# Nanobody design against a barstar family protein

The target is a barstar family protein from the Rhizobium/Agrobacterium group.

Target sequence: MPLIIDCDGIANVEEFWDRYESSVGAESARFFGRNLNAIWDALEGGGPGCPDATHVIFKNAAKLRDLKTHSGDNFLAILREIATNVSSIRVEVL

Starting nanobody (numbered sequentially, not by an antibody scheme): DVQLQESGGGLVQAGGSLRLSCAASGSLSSMRYVGWWRQAPGKEREFVARIRDDGDIYLADSVKGRFTISIDSAENTLALQMNRLKPEDTAVYYCFARRRTLYWGQGTQVTVSS

The predicted pose of the binder on its target:
Amino acid sequence: MPLIIDCDGIANVEEFWDRYESSVGAESARFFGRNLNAIWDALEGGGPGCPDATHVIFKNAAKLRDLKTHSGDNFLAILREIATNVSSIRVEVL
Amino acid sequence: DVQLQESGGGLVQAGGSLRLSCAASGSLSSMRYVGWWRQAPGKEREFVARIRDDGDIYLADSVKGRFTISIDSAENTLALQMNRLKPEDTAVYYCFARRRTLYWGQGTQVTVSS
């Protein structure tokens, strides 16, 4: 069973991290860094922020299209790169 | 429920080496991930290295070429060999293990003096 993380209604990066933490659960989210490097470490490394799943789907990801990182980079583009490159968990951005 | 206990921390001069060990009450081979995180004063916990259940090793860029992670199946311990240590490696080092539940050790202090 994939873990579905629905991006509908997300208006900013902080809301994305709130949704992500809620989806993986409070215990898994303990010490999670709430940034794109942290999610890479979680999905590939198995530590804080790692879901209890081998398949994760970010649904309605077009809602993230206007989000920027602190440095001004395209958030959705980086999330898609992460999804393509992690090997420990199958990650889809739909 | 798995209990993890780190050992081997201490004070070492820059350029030196240190070997951390993590003893586990449950089988490390049954975990999907086993590894190390660290936390320097005033900073967030930082990923260091992990071994996945298929043997794949993933190390943070900051430690590649200097740190080696391994499992001793006979002793049921996880090790972190740390070479060419830098002051920036100063932190509390935490062992972790995960299948579904994420287990943490209590941490061991590593201090690298210039």

All structures and outcomes here are computed predictions, and no binding was measured.

## The CDRs around the target's Gly45 and Asp52

Q: The first candidate is Arg50Asp/Arg98Asn/Arg100Lys. The binder's Arg50 bonds to the target's Glu44 and Ser88, Arg98 to Ser28 and the Gly47 and Cys50 backbone, and Arg100 to Asp52. How does it compare with the start?

A: It is expected to be a much weaker binder, with no reliable placement on the target. Aspartate facing the target's Glu44 could turn attraction into repulsion, though any of the mutations may contribute. The start remains the working design.

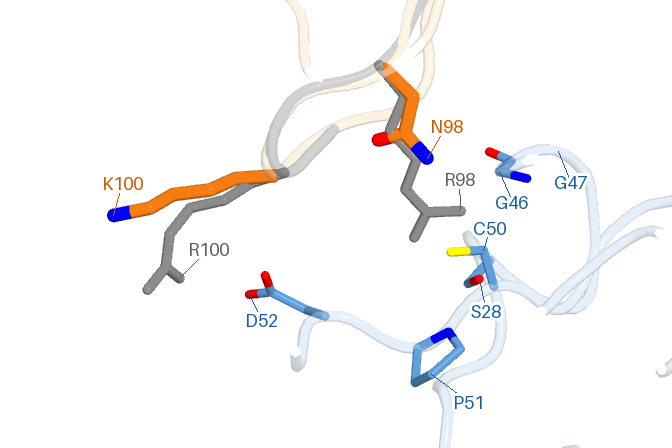
Arg98Asn/Arg100Lys laid onto the earlier pose near the target's Ser28, Cys50 and Asp52, with old side chains gray, new ones orange and target residues blue. Only one of the repeated predictions is pictured each time, with dashes for its possible hydrogen bonds; the text counts only contacts that most of the models share.

Q: The binder's Tyr33, in CDR1, rests against the target's Gly45, Gly46 and Ser88. What does Tyr33Leu do?

A: It is predicted to diminish binding sharply and is dropped. No dependable pose emerges. Glycines leave their backbone exposed, and a flat ring probably covers it better than a branched chain.

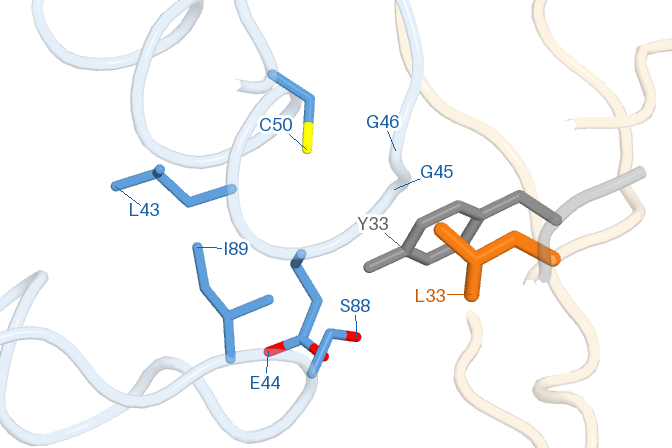
Tyr33Leu beside the target's Gly45, Gly46 and Ser88.

Q: The binder's Arg100, in CDR3, forms a salt bridge with the target's Asp52. What about Arg100Lys alone?

A: This is predicted to be harmless, but brings no gain and is not adopted. Lysine still touches Asp52 without the salt bridge, suggesting that this bond matters little and that the first candidate suffered mainly from its other mutations.

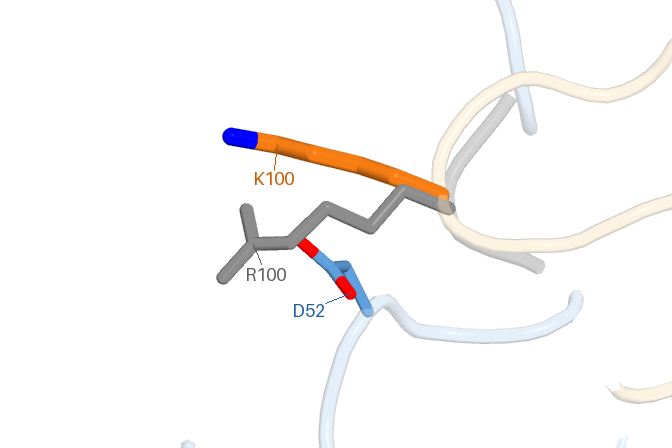
Arg100Lys beside the target's Asp52.

Q: How does Tyr33Ser fare, replacing the binder's ring over the target's Gly45, Gly46 and Ser88?

A: The mutation is computed to be highly unfavorable, and the model cannot settle on a complex. Serine keeps a hydroxyl but likely leaves the glycines uncovered. Tyrosine stays.

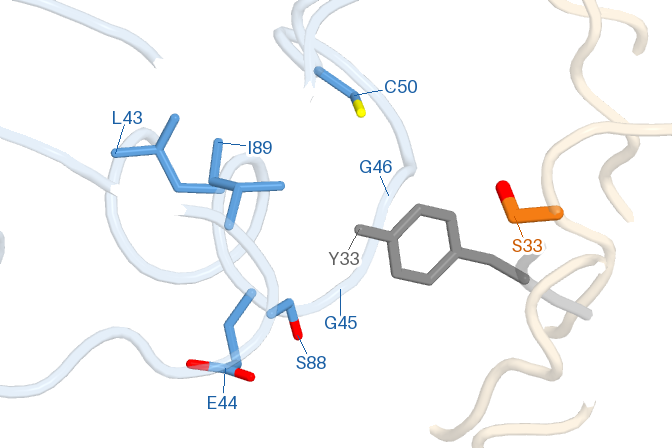
Tyr33Ser near the target's Gly45, Gly46 and Ser88.

## CDR3 and the glycine stretch

Q: The binder's Thr101 has no steady contact, while Leu102 lies against the target's Gly47 and Pro48. What follows from Thr101Arg/Leu102Gln?

A: This is a better predicted binder and becomes the working design. Gln102 hydrogen-bonds to the backbone of the target's Glu27, Ser28 and Arg30, while Arg101 only grazes Glu27. The binder's framework Glu44 gains a bond to the target's Asn35, though its Arg52 loses a salt bridge. Glutamine's amide suits exposed backbone and plausibly explains the gain, but neither mutation is tested alone.

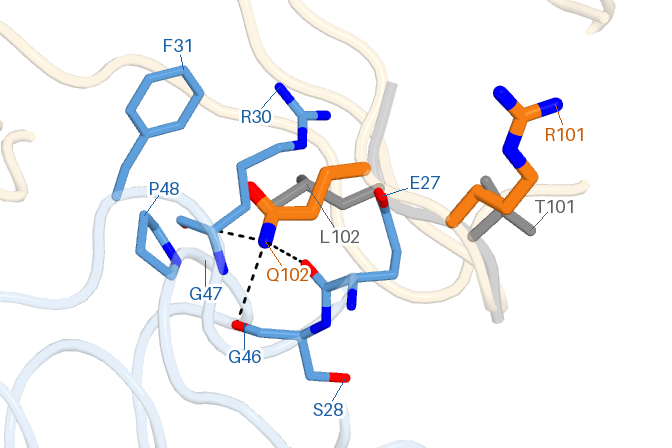
Thr101Arg/Leu102Gln near the target's Glu27, Ser28 and Arg30.

Q: The binder's Arg98 now bonds to the target's Ser28 and Cys50 backbone, and Arg100 pairs with Asp52. What does Arg98Phe/Arg100Thr do?

A: The pair is predicted to be very harmful and is discarded. Phe98 leans on Cys50, Thr100 hardly reaches Asp52, and the binder's Gln102 loses part of its network. Phenylalanine cannot replace arginine's hydrogen bonds, which may outweigh a new salt bridge between the binder's Arg101 and the target's Glu27.

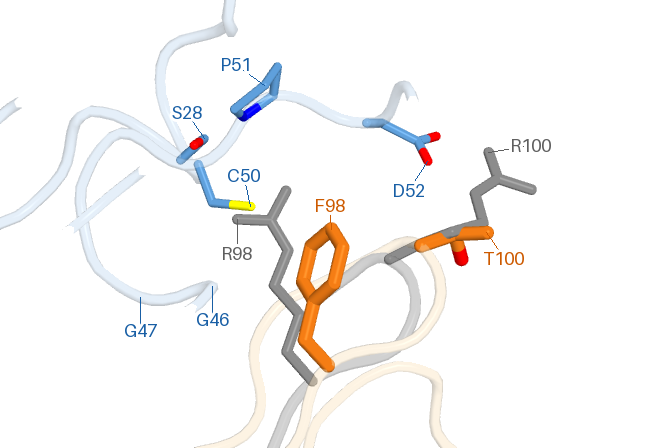
Arg98Phe/Arg100Thr near the target's Ser28, Cys50 and Asp52.

Q: The binder's Tyr33 and Phe96 together cover the target's Gly45 to Gly47, and Arg50 bonds to its Glu44 and Ser88. How does Tyr33Leu/Arg50Met/Phe96His fare?

A: A far weaker binder is expected, so the working design stands. No trustworthy pose is found. Leu33 was damaging by itself earlier, so the other mutations are hard to judge.

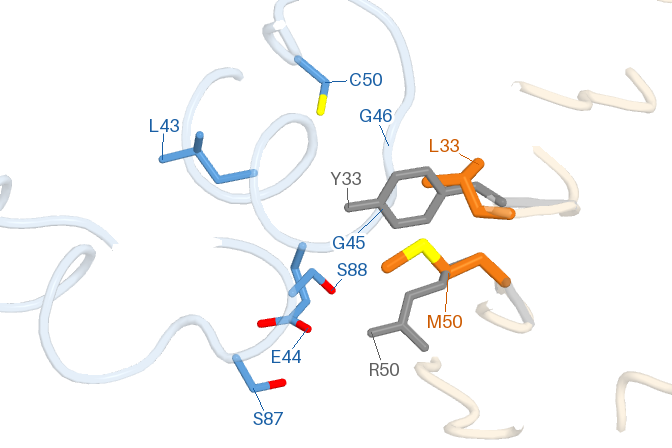
Tyr33Leu/Arg50Met laid onto the earlier pose near the target's Glu44, Gly45, Gly46 and Ser88.

Q: With Arg101 and Gln102 in place, what does Tyr33Leu alone do to the binder's contact with the target's Gly45 and Gly46?

A: Again it is computed to be strongly unfavorable and is rejected. Leucine does reach both glycines, but the binder's Arg50 leaves Gly45 and its Gln102 loses its bonds to the target's Glu27. The ring may help seat the neighboring loops.

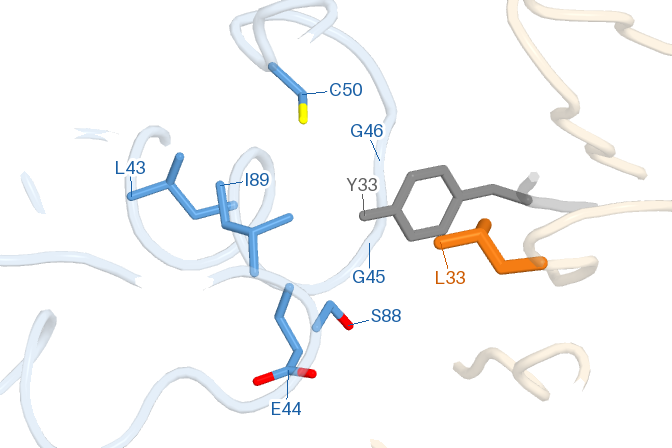
Tyr33Leu against the target's Gly45 and Gly46.

Q: Tyr33Thr/Phe96Gly/Arg98Tyr replaces the binder's rings over the target's Gly45 to Gly47, and the arginine bonded to Ser28 and Cys50. What is the result?

A: It is a much poorer predicted binder, lacks a credible pose and goes no further. Threonine and glycine probably offer too little surface, and tyrosine may not reproduce arginine's bonds.

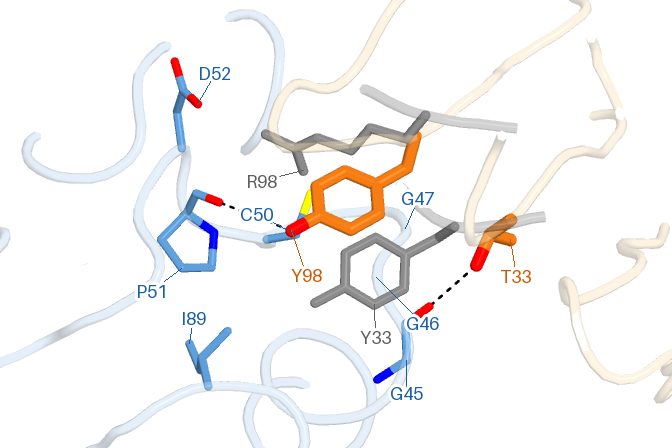
Tyr33Thr/Arg98Tyr near the target's Gly45, Gly46, Gly47 and Cys50.

## The polar contacts flanking the glycines

Q: The binder's Tyr58, in CDR2, sits against the target's Glu44. What does Tyr58Lys do?

A: It is predicted to boost binding and joins the working design. Lys58 hydrogen-bonds to the target's Ser87, and the binder's Arg52 gains a bond to the Ser88 backbone. A flexible, positive side chain likely suits this polar, acidic edge better than a ring.

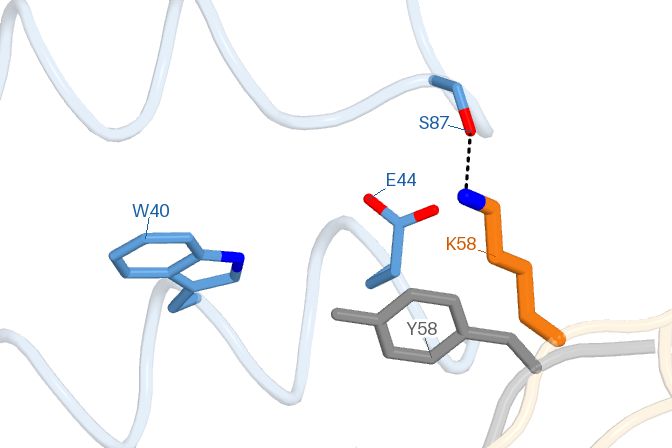
Tyr58Lys near the target's Trp40, Glu44 and Ser87.

Q: The binder's Arg32 now pairs with the target's Asp52, while Arg50 meets Glu44, Gly45 and Ser88. What about Arg32Lys/Arg50Glu?

A: This candidate is expected to be a far weaker binder and is set aside. Its placement is uncertain. Lys32 preserves charge, so the likelier cause is Glu50, an acid facing the target's Glu44, although the effects are not separated.

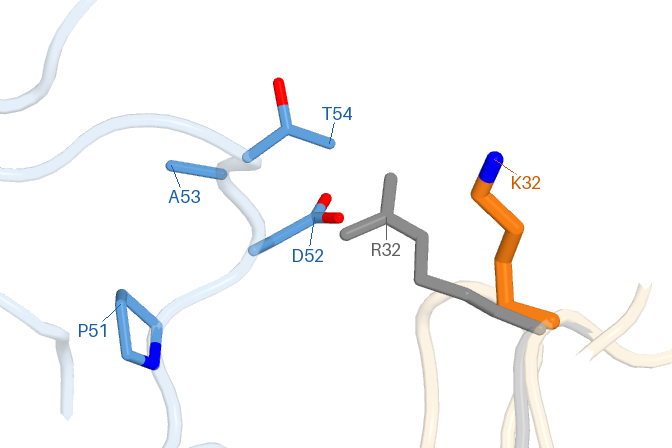
Arg32Lys laid onto the earlier pose near the target's Pro51, Asp52 and Thr54.

Q: What happens when Arg98Asn alone replaces the binder's link to the target's Ser28 and Cys50 backbone?

A: The mutation is predicted to be harmful, so arginine stays. Asn98 bonds to the target's Gly46 backbone instead, and the binder's Gln102 loses side-chain bonds to Glu27 and Ser28. Asparagine seems too short to span the original partners.

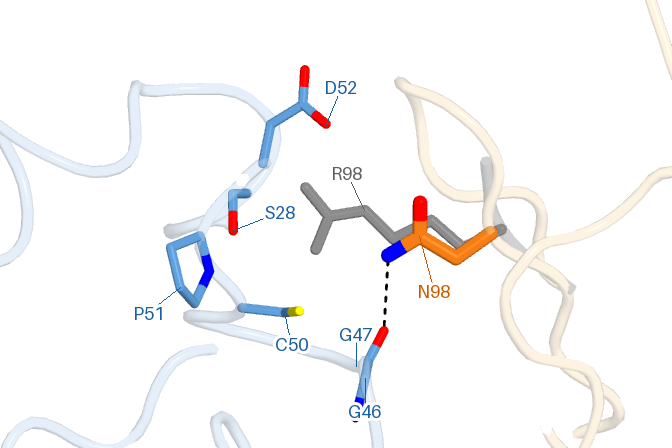
Arg98Asn near the target's Ser28, Gly46 and Cys50.

Q: The binder's Lys58 bonds to the target's Ser87, and Gln102 to the backbone of Glu27, Ser28 and Arg30. How does Lys58Leu/Gln102Tyr compare?

A: It is computed to be highly unfavorable and is not kept. Leu58 merely touches the target's Glu44. Tyr102 lies against Glu27 and Ser28 and bonds to the Gly47 and Cys50 backbone, but loses Arg30. These new contacts apparently cannot replace the lost charge and amide.

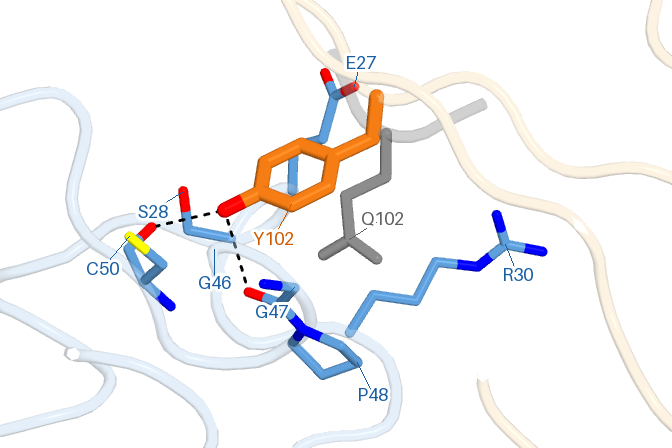
Gln102Tyr near the target's Glu27, Ser28, Arg30, Gly47 and Cys50.

## The surface from Gly45 to Cys50

Q: The binder's Tyr33 covers the target's Gly45 and Gly46, Val34 makes no steady contact, and Arg99 brushes Asp52. What does Tyr33Trp/Val34Thr/Arg99Asn do?

A: The combination is predicted to be helpful, and all of it enters the working design. Trp33 covers the glycines and extends to the target's Ser88 and Ile89, while Thr34 and Asn99 make no new contacts. The broader ring is a plausible cause, though it is not isolated.

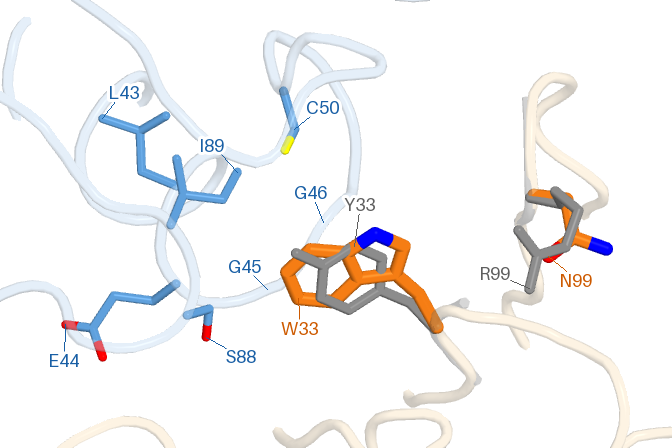
Tyr33Trp/Arg99Asn with the target's Gly45, Gly46, Ser88 and Ile89.

Q: The binder's Trp33 spans the target's Gly45, Gly46, Ser88 and Ile89. What follows from Trp33Arg?

A: Binding is predicted to diminish greatly, and tryptophan is retained. Arg33 only skims the glycines and Ser88, and the binder's Arg98 loses a bond it now has to the Gly46 backbone. Length alone appears no substitute for a rigid aromatic face.

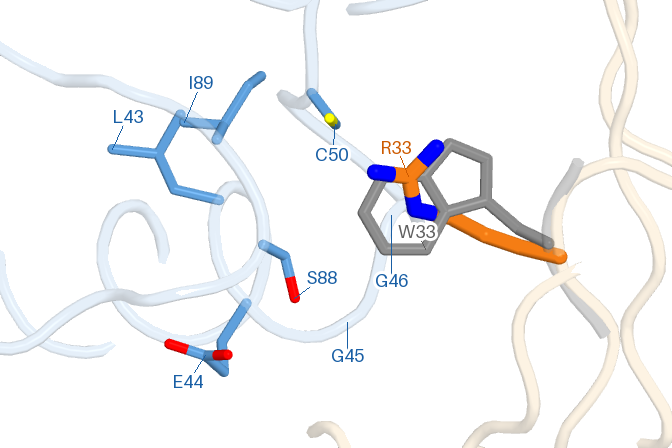
Trp33Arg near the target's Gly45, Gly46, Ser88 and Ile89.

Q: The binder's Phe96 covers the target's Gly46 and Gly47, Arg98 bonds to Ser28, Gly46 and Cys50, and Arg101 grazes Glu27. How does Phe96Leu/Arg98Lys/Arg101Tyr fare?

A: It is predicted to be roughly neutral, leaving the working design unchanged. Leu96 touches the glycines only lightly, and Lys98 keeps just the Cys50 bond. Closer contact of the binder's Tyr101 with Glu27, and of its Trp33 with Cys50, may compensate.

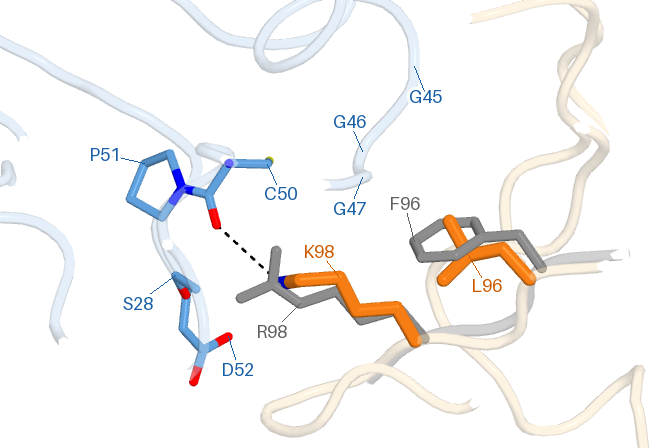
Phe96Leu/Arg98Lys near the target's Ser28, Gly46, Gly47 and Cys50.

Q: The binder's Trp33 reaches from the target's glycines to Ile89, Lys58 now forms a salt bridge with the target's Glu44, and Arg98 bonds to Ser28, Gly46 and Cys50. What about Trp33Phe/Lys58Leu/Arg98His?

A: This is a much poorer predicted binder and is dropped. Phe33 misses Ile89, Leu58 cannot pair with Glu44, and His98 touches Cys50 without hydrogen bonding. The binder's Arg50 and Arg52 gain salt bridges to that glutamate, seemingly too little to offset the combined losses.

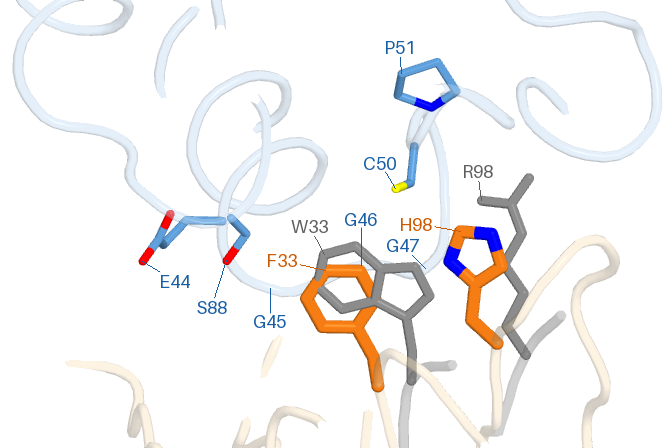
Trp33Phe/Arg98His near the target's Gly45, Gly46, Cys50 and Ser88.

Q: What does Phe96Trp/Arg98Lys do to the binder's ring over the target's Gly46 and Gly47 and its bonds to Ser28, Gly46 and Cys50?

A: The pair is computed to be very unfavorable and is not carried forward. Trp96 still covers the glycines, but Lys98 misses Ser28, and the binder's Gln102 loses its bonds to Ser28 and Arg30. Since Lys98 was tolerated alongside Leu96 and Tyr101, the bulkier ring may be displacing CDR3.

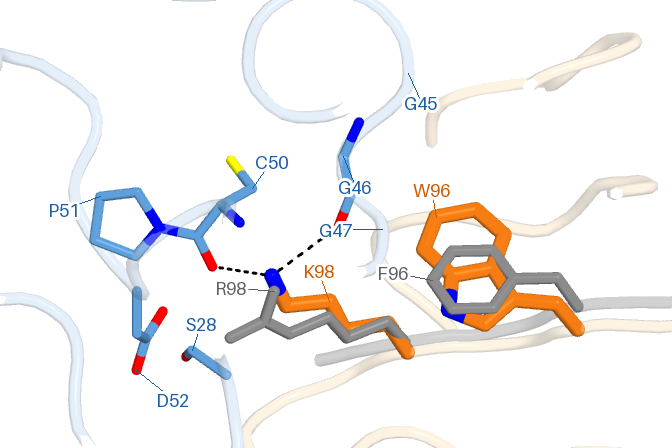
Phe96Trp/Arg98Lys near the target's Ser28, Gly46, Gly47 and Cys50.

## The whole interface

The best design carries Tyr33Trp/Val34Thr/Tyr58Lys/Arg99Asn/Thr101Arg/Leu102Gln. It is expected to be a much stronger binder than the start, and its interface is modelled with confidence.

Final sequence: DVQLQESGGGLVQAGGSLRLSCAASGSLSSMRWTGWWRQAPGKEREFVARIRDDGDIKLADSVKGRFTISIDSAENTLALQMNRLKPEDTAVYYCFARNRRQYWGQGTQVTVSS

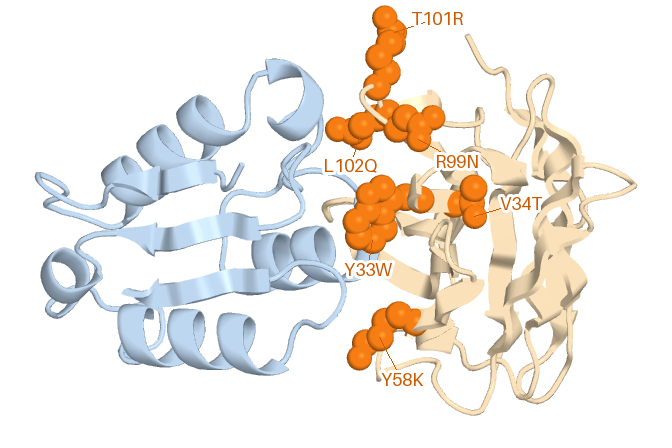
The final complex, with the target pale blue, the binder pale orange and side chains that differ from the start as orange spheres.

The predictions favor aromatic cover for the target's Gly45 to Pro48. Binder position 33 does best with tryptophan or tyrosine, and poorly with leucine, serine or arginine. Phe96 lies alongside, where extra bulk looks risky. The binder's framework Trp37, Phe47 and Trp104 extend this cover toward the target's Asp41 and Phe31, though they were never varied.

Around that core, the predictions favor long hydrogen-bond donors on the binder: Gln102 for the target's backbone at Glu27, Ser28 and Arg30, and Arg98 for Ser28, Gly46 and Cys50. Near the target's Glu44 and Ser88 they favor positive side chains, Lys58 and probably Arg50, which was only replaced in combinations. Binder position 100, facing Asp52, accepts arginine or lysine. They argue against acids at binder position 50, short or ring-shaped side chains at 98, and giving up the charge at 58 together with the amide at 102.